# Editing a minibinder against a Phycisphaerae Nudix hydrolase

The target was a Nudix hydrolase domain-containing protein from unclassified Phycisphaerae, possibly just one domain of it.

Target sequence: MQTPVREGVVIVVVRDSRFLVIRRAAGILAGGAWCFVGGAIESGESQPAAAAREFHEEIGGRIRPIRKVWESCPSPTLKLHWWLAELNGEALRANPAEVAEFRWCTADEIERLEGLLPGNREFLTLLAQGELTL

Starting binder: MSFEERVRERFEEMFEELKRRVKEHGMDEDAAFDLLDALSQLIFLKLKEEVYASQKNYAILLDFYEEKKRELKKFLAEQ

Folding the sequences together gives this model.
């Protein structure tokens, strides 16, 4: 049986030269690992709608999706659409079922986090090399 | 064994144990999925260094986890 291709969004929020990153809650798959906010695109959902929904579900704030900045394909069955977004100034509140904490980090600080999921490291490398622009 | 084969073996073994517990304790859907998540997290913890080293390895882990979620939904509907 062929596994269907799954598609997800990854949300990149930048403020004052810092990125918003989360540590995943302990009770879910890959709990304790660090990553950008993200999640699955639902059937019939546009990418910017998925980004706004996932962001709100996980950390309570609202974002304005600006543009897609990267597409990564970690496997033949998974495609991720990376979106730059702007936070609308609302207070953030981690959903403890999904997010243990969030942090505003420079790229260098993110690179030094223990347990950074690997696609997030690749994103930062490409950005530092000028292969991606925000 | 390849990483994928080790992941498959762990998820199959976990899923058989999950089904036994669901039947034995009469778990409702929420409890069954919570248990799936907890047991899957234990698999992640055992493999985490290989997962952190490779996006492909992480994708493989996610694929098996998603498959078992679908299988659990079917199993519960048949109970």
């Amino acid at each position: 049986m062929q596994t269907p291709v799954r598609e997800g969004v990854v949300i990149v929020v930048v403020r004052d030269s810092r990125f918003l990153v989360i540590r995943r809650a302990a009770g879910i798959l890959a709990g304790g690992a660090w990553c950008f906010v993200g999640g699955a695109i639902e059937s019939g959902e546009s990418q910017p709608a998925a980004a706004a929904r996932e962001f709100h579900e996980e950390i309570g704030g609202r974002i304005r999706p600006i543009r897609k900045v990267w597409e990564s394909c970690p496997s033949p069955t998974l495609k991720l659409h990376w979106w730059l977004a702007e936070l609308n100034g609302e207070a953030l509140r981690a959903n403890p079922a999904e997010v243990a904490e969030f942090r505003w980090c420079t790229a260098d600080e993110i690179e030094r986090l223990e347990g950074l999921l690997p696609g997030n490291r690749e994103f930062l490398t490409l950005l530092a090399q000028g292969e991606l622009t925000l | 064994m390849s990483f994928e084969e080790r992941v498959r073996e762990r998820f199959e073994e976990m899923f058989e144990e999950l089904k036994r517990r669901v039947k034995e304790h009469g778990m409702d859907e929420d409890a069954a999925f919570d248990l799936l998540d907890a047991l899957s997290q234990l698999i992640f913890l055992k493999l985490k260094e290989e997962v952190y080293a490779s996006q492909k390895n992480y994708a493989i882990l996610l694929d098996f986890y998603e498959e078992k979620k679908r299988e659990l939904k079917k199993f519960l509907a048949e109970q």

All structures and binding effects here were computed, and none was measured.

## Round 1

Changing binder Tyr52 to Phe and Leu62 to Gln was predicted to weaken binding. On the second helix, Phe52 kept the tyrosine's packing against target Ala33, Gly115 and Leu117, and added Leu116. On the third, Gln62 brushed target Arg6, Leu29 and Leu78, as leucine had. The contacts did not explain the decline, and the starting design remained the incumbent.

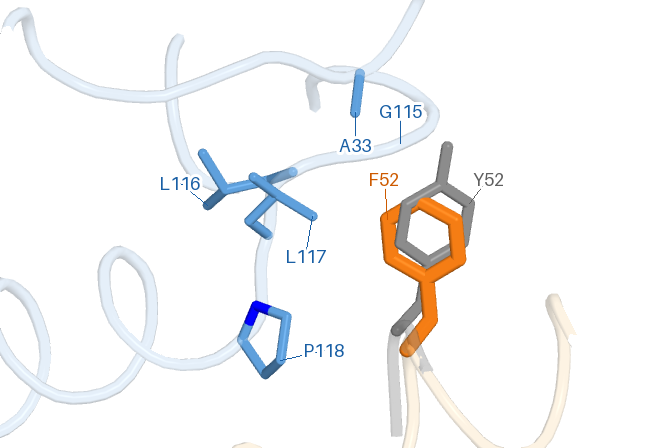
Tyr52 to Phe near target Ala33 and Gly115 through Pro118, with the old side chain gray, the new one orange and target residues blue. Only one of the repeated predictions is pictured each time, with dashes for its possible hydrogen bonds; some don't hold up in repeat predictions, and the text doesn't count them.

## Round 2

Phe44 to Gln with Tyr58 to Trp was predicted to be very damaging. Both original rings had rested on target Ala30, and Tyr58 also on Leu117. The variant could not be placed reliably, so losing a hydrophobic ring and enlarging its neighbor were only possible causes.

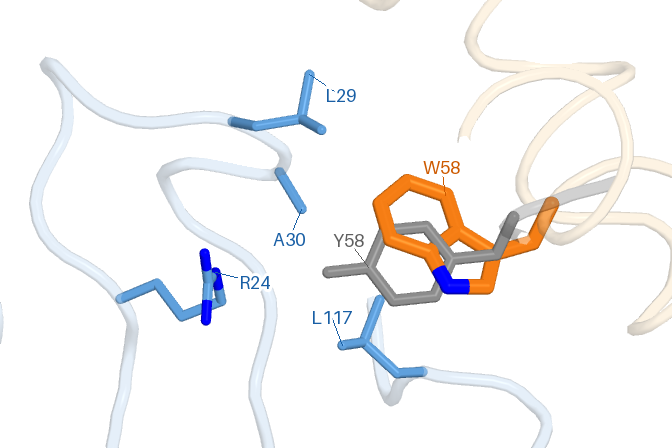
Tyr58 to Trp beside target Leu29, Ala30 and Leu117.

## Round 3

Tyr52 to Trp and Leu61 to Phe gave what was expected to be a much weaker binder. Both edits added bulk, one against the target's Ala33, Gly115 and Leu117, the other against its Leu29. Crowding was plausible, but there was no trustworthy model of the complex to check.

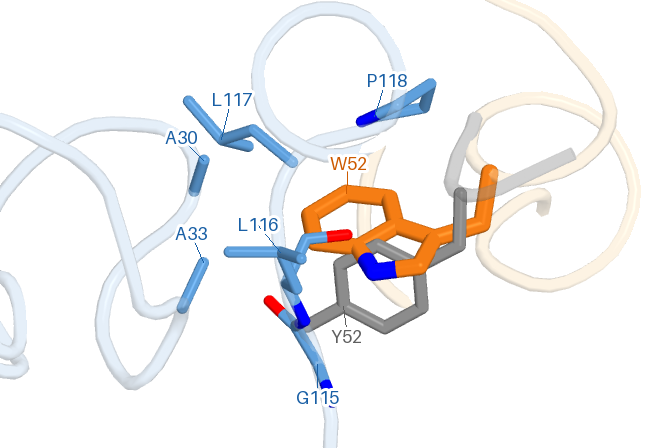
Tyr52 to Trp near target Ala33, Gly115 and Leu117.

## Round 4

Gln41 to Glu, Gln55 to Glu, Tyr58 to Trp and Leu61 to Val were together predicted to diminish binding sharply. Glu41 retained hydrogen bonds to the target backbone at Ala30 and Gly31, and Trp58 extended its packing to target Leu29. However, Glu55 put a negative charge near target Glu122, and the shorter Val61 no longer reached Leu29. Repulsion and lost hydrophobic contact may have outweighed the added packing.

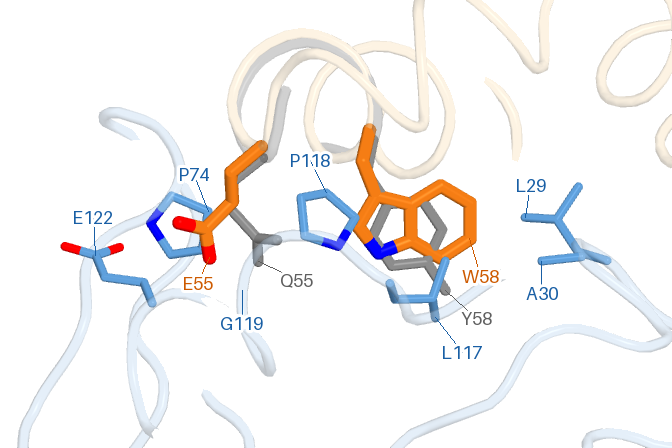
Gln55 to Glu and Tyr58 to Trp, with target Leu29, Leu117, Pro118 and Glu122.

## Round 5

Tyr52 to Arg plus Tyr65 to Trp was predicted to be highly harmful. A flexible, charged chain replaced the ring on the target's largely nonpolar patch around Leu117, and a larger ring replaced the one on target Leu29. With the binding geometry uncertain, neither edit could be singled out.

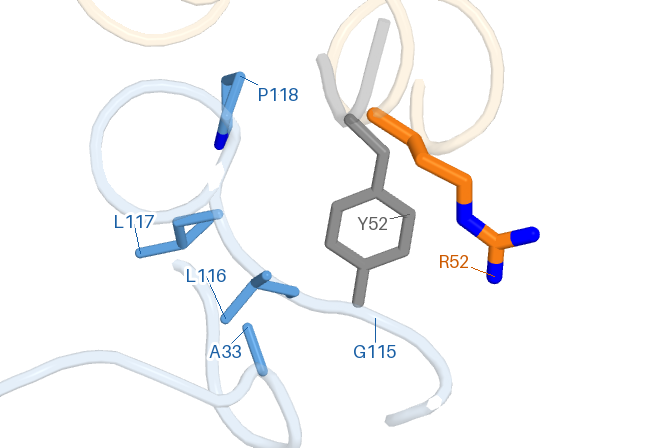
Tyr52 to Arg, laid onto the earlier design's pose, near target Ala33, Gly115 and Leu117.

## Round 6

Asp37 to Ser, Ser40 to Met, Ala59 to Gly and Glu66 to Arg were predicted to weaken binding greatly. Asp37 and Ser40 had only grazed target Gly27 and Leu29, respectively, while Ala59 had sat against target Pro74 and Glu66 against target Arg6. No dependable arrangement emerged, though placing one arginine beside another suggested repulsion.

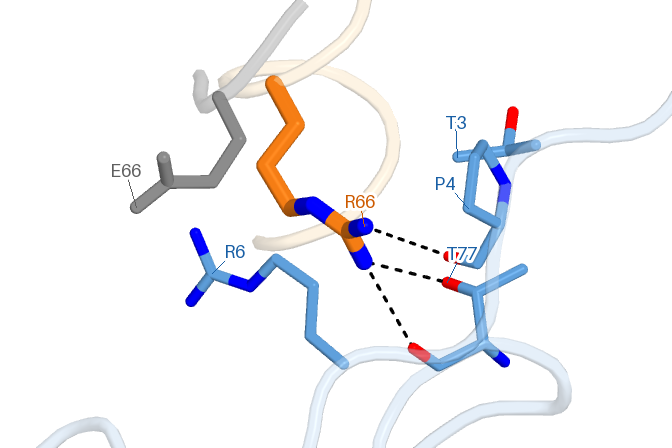
Glu66 to Arg near target Thr3, Pro4 and Arg6.

## Round 7

Gln41 to Met with Glu66 to Arg was expected to make a far weaker binder. Methionine lacked the amide with which Gln41 had hydrogen-bonded to the target backbone at Ala30 and Gly31, and the charge beside target Arg6 was again reversed. Either could have mattered, but the placement was too uncertain to tell.

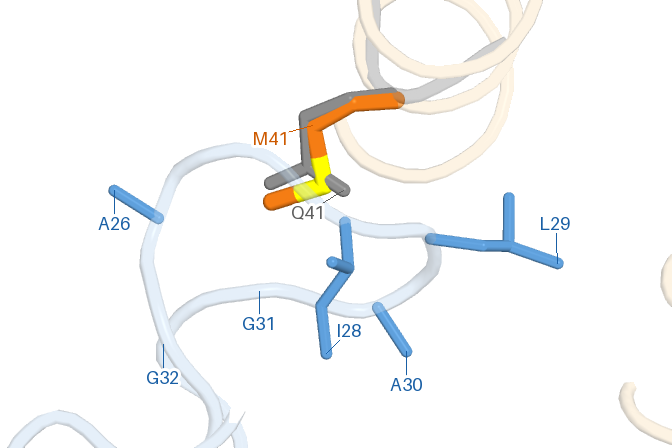
Gln41 to Met, laid onto the earlier design's pose, beside target Ala26 and Ile28 through Gly32.

## Round 8

Val51 to Ile and Ala59 to Gly were predicted to be advantageous, and this variant became the incumbent. Ile51 skimmed target Pro118 just as valine had, while Gly59 traded packing on target Pro74 for light contact with Pro74 and Ser75. Nearby, binder Asp63 gained a hydrogen bond to Ser75, and binder Glu66 formed a salt bridge with target Arg6. Removing the methyl group may have let the third helix settle more favorably, although neither edit was tested alone.

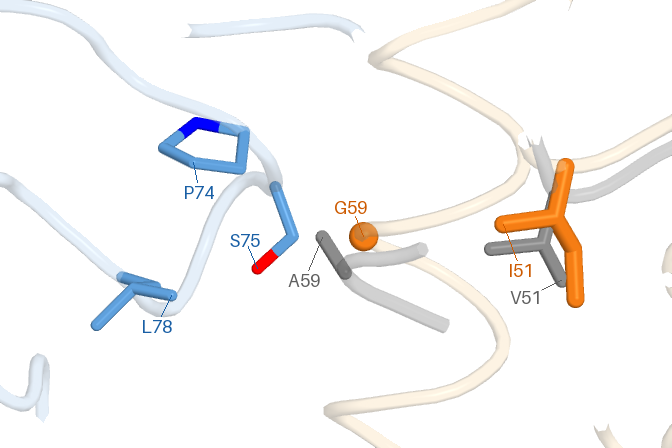
Ala59 to Gly and Val51 to Ile, with target Pro74, Ser75 and Leu78.

## Round 9

Lys48 to Gly with Leu62 to Val was predicted to be severely damaging. Position 48 had no lasting target contact either way, but glycine may have loosened the second helix. Val62 lost leucine's light touch on target Leu78, and the salt bridge from binder Glu66 to target Arg6 disappeared. These modest changes only partly accounted for so large a drop.

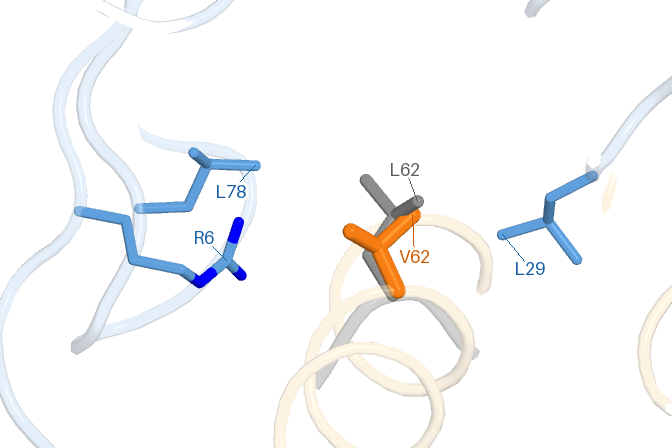
Leu62 to Val near target Arg6, Leu29 and Leu78.

## Round 10

Asp37 to Gln, Ile51 to Met, Lys56 to Arg and Tyr58 to Phe were predicted to diminish binding. Gln37 now lay against target Leu29, Met51 reached Ala30, and Arg56 grazed Pro74. Meanwhile, Phe58 kept target Leu117 but lost Ala30 and Pro118, and binder Leu61 came off Leu29. The new contacts on the second helix apparently did not make up for those lost on the third.

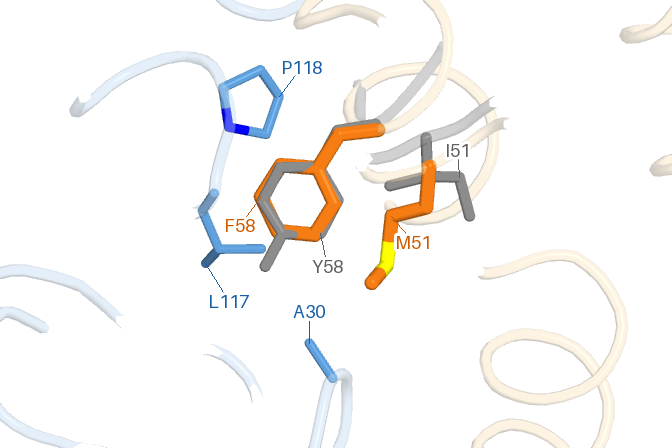
Tyr58 to Phe and Ile51 to Met, with target Ala30, Leu117 and Pro118.

## Round 11

Leu61 to Phe and Asp63 to Tyr were predicted to be harmful. Phe61 still packed against target Leu29. Asp63 had made a salt bridge with target Arg6 and hydrogen bonds to Ser75 and Thr77, whereas tyrosine merely leaned on Thr77. Losing a small carboxylate suited to this polar site was the likeliest cost, though binder Tyr58 also left target Ala30.

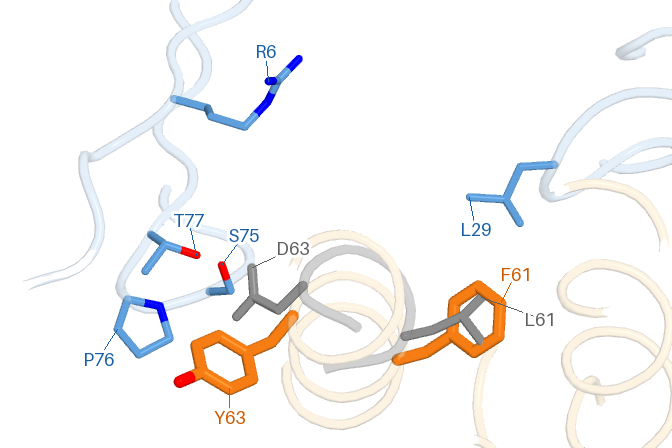
Asp63 to Tyr and Leu61 to Phe, with target Arg6, Leu29, Ser75 and Thr77.

## Round 12

Ser40 to Asn, Leu62 to Phe, Glu66 to Ile and Arg70 to Tyr were expected to produce a much weaker binder. Asn40 stayed peripheral, and Phe62 packed more fully against target Arg6, Leu29 and Leu78. But Ile66 could not form the salt bridge to Arg6, and Tyr70 gave up arginine's hydrogen bond and packing with target Thr3. Binder Gln41 and Tyr58 also lost interactions with target Ala30. Extra hydrophobic bulk seemed a poor exchange for these contacts.

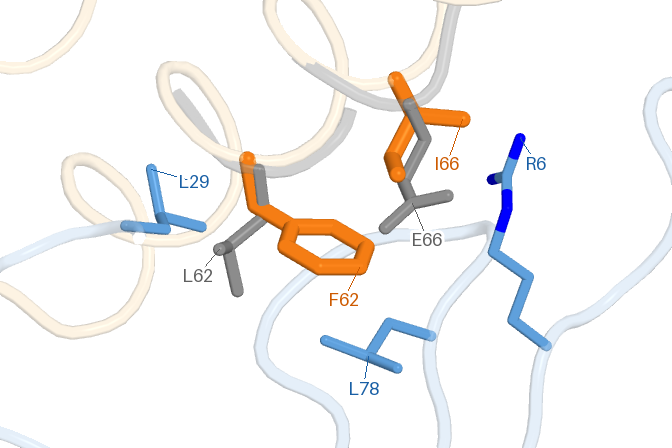
Leu62 to Phe and Glu66 to Ile, with target Arg6, Leu29 and Leu78.

## Round 13

Tyr52 to His with Lys56 to Ile was predicted to weaken binding substantially. Lys56 had held no stable target contact, which cast suspicion on the smaller, more polar ring at 52, facing target Ala33, Gly115 and Leu117. That remained a guess, since the variant found no convincing fit.

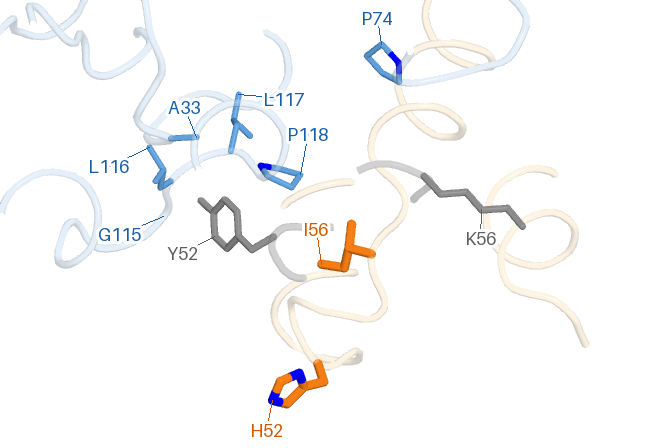
Tyr52 to His and Lys56 to Ile, laid onto the earlier design's pose, near target Ala33, Pro74 and Leu117.

## Round 14

Asp37 to Ser and Tyr52 to Ser were predicted to be very harmful. Ser37 gained a hydrogen bond to the backbone of target Gly27. Ser52, however, left target Ala33, Gly115 and Leu117 and only brushed Pro118. Giving up the ring's broad packing probably cost more than the hydrogen bond returned.

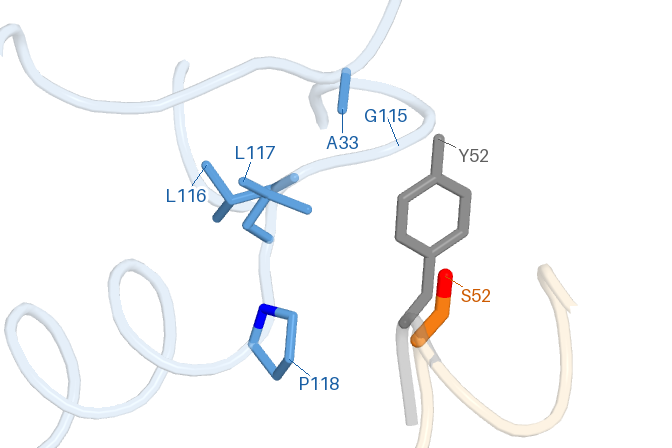
Tyr52 to Ser near target Ala33 and Gly115 through Pro118.

## Round 15

Tyr52 to Ala plus Ser54 to Gly was predicted to diminish binding steeply. Ser54, in the loop between the binder's second and third helices, had lightly touched target Pro118. The complex could not be modelled with confidence, but a missing ring and a floppier loop were both reasonable suspects.

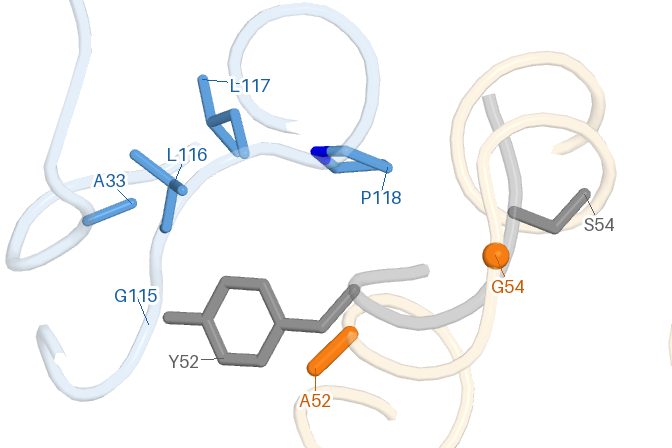
Tyr52 to Ala and Ser54 to Gly, with target Ala33, Leu117 and Pro118.

## Round 16

Tyr58 to Ile with Glu66 to Asn was expected to yield a far weaker binder. The edits removed the ring spanning target Ala30, Leu117 and Pro118 and the charge paired with target Arg6. Without a reliable binding geometry, their contributions could not be separated.

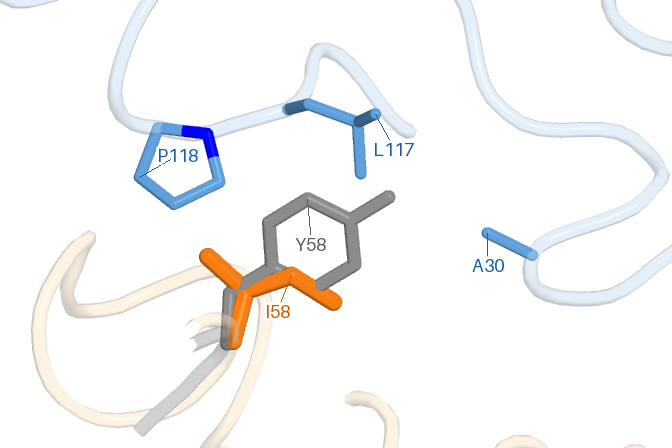
Tyr58 to Ile near target Ala30, Leu117 and Pro118.

## Round 17

Asp37 to Asn, Lys46 to Glu, Lys48 to Ser and Gln55 to Asn were predicted to boost binding, and all were carried into the new incumbent. Asn55 kept contact with target Pro74 and Pro118, added Gly119 and hydrogen-bonded to its backbone. Asn37 still only grazed target Gly27, and positions 46 and 48 made no steady contact. Binder Phe44 gained target Leu117, while Glu66 lost its salt bridge. The shorter, neutral amide at 55 offered a plausible explanation, but the credit belonged to the group.

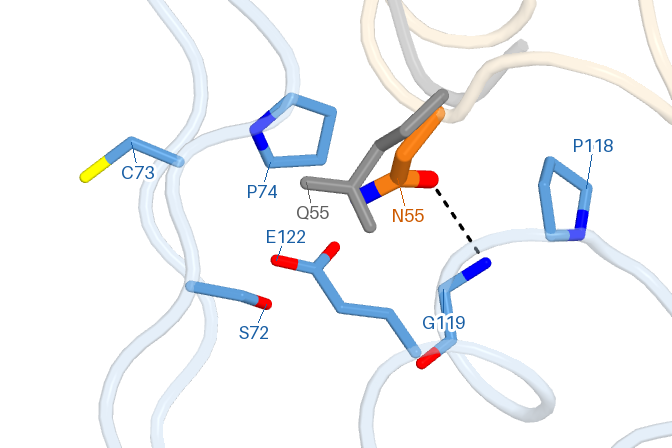
Gln55 to Asn near target Pro74, Pro118, Gly119 and Glu122.

## Round 18

Gln41 to Asn with Glu71 to Met was predicted to strengthen binding, making this variant the incumbent. Gln41 had hydrogen-bonded to the target backbone at Ala30 and Gly31. Asn41 instead bonded to the backbone at Ala26, Ile28 and Ala30 and packed against Leu29. Binder Asn37 gained a hydrogen bond to the target's Gly27 backbone, though Tyr58 left Ala30. Met71 had no persistent target contact, so the shorter amide's fit to this loop was the likelier cause.

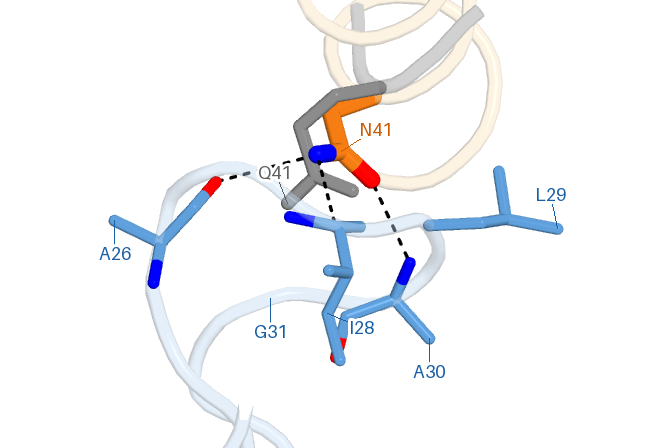
Gln41 to Asn beside target Ala26 and Ile28 through Gly31.

## What the target wants from a binder

The best design combined the edits from rounds 8, 17 and 18. It had a confidently modelled interface and was expected to be a much stronger binder than the starting design.

Final binder: MSFEERVRERFEEMFEELKRRVKEHGMDEDAAFDLLNALSNLIFLELSEEIYASNKNYGILLDFYEEKKRMLKKFLAEQ

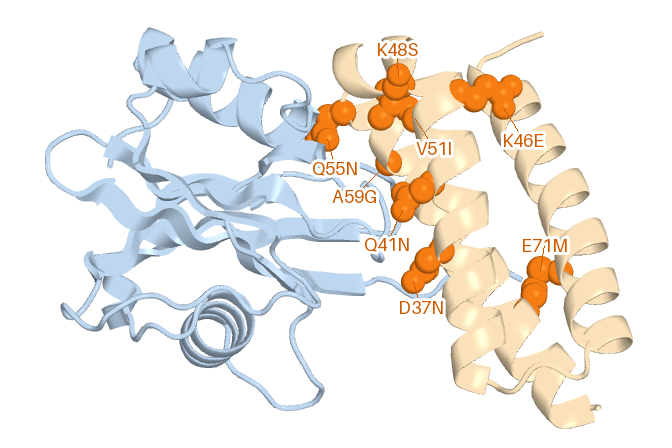
The whole final complex, with the target pale blue, the binder pale orange and side chains that differ from the start as orange spheres.

Because edits always came in groups, individual preferences were inferences. The predictions favored short, neutral amides facing exposed target backbone: binder Asn37 and Asn41 along the loop from Ala26 to Ala30, and Asn55 at Gly119.

For the target's nonpolar surface, they favored keeping binder Phe44 on Ala30 and Leu117, Tyr52 on Gly115 through Leu117, Tyr58 on Leu117 and Pro118, and Leu61 and Tyr65 on Leu29. Every variant that replaced Tyr52, Tyr58, Leu61 or Leu62 fared worse, whether the new side chain was larger or smaller.

At the polar end, they favored binder Asp63 paired with target Arg6, Ser75 and Thr77, Glu66 beside Arg6, and Arg70 at Thr3, with Gly59 leaving room near Pro74. They argued against a negative charge near target Glu122, a positive one near Arg6, and trading these polar partners for hydrophobic bulk.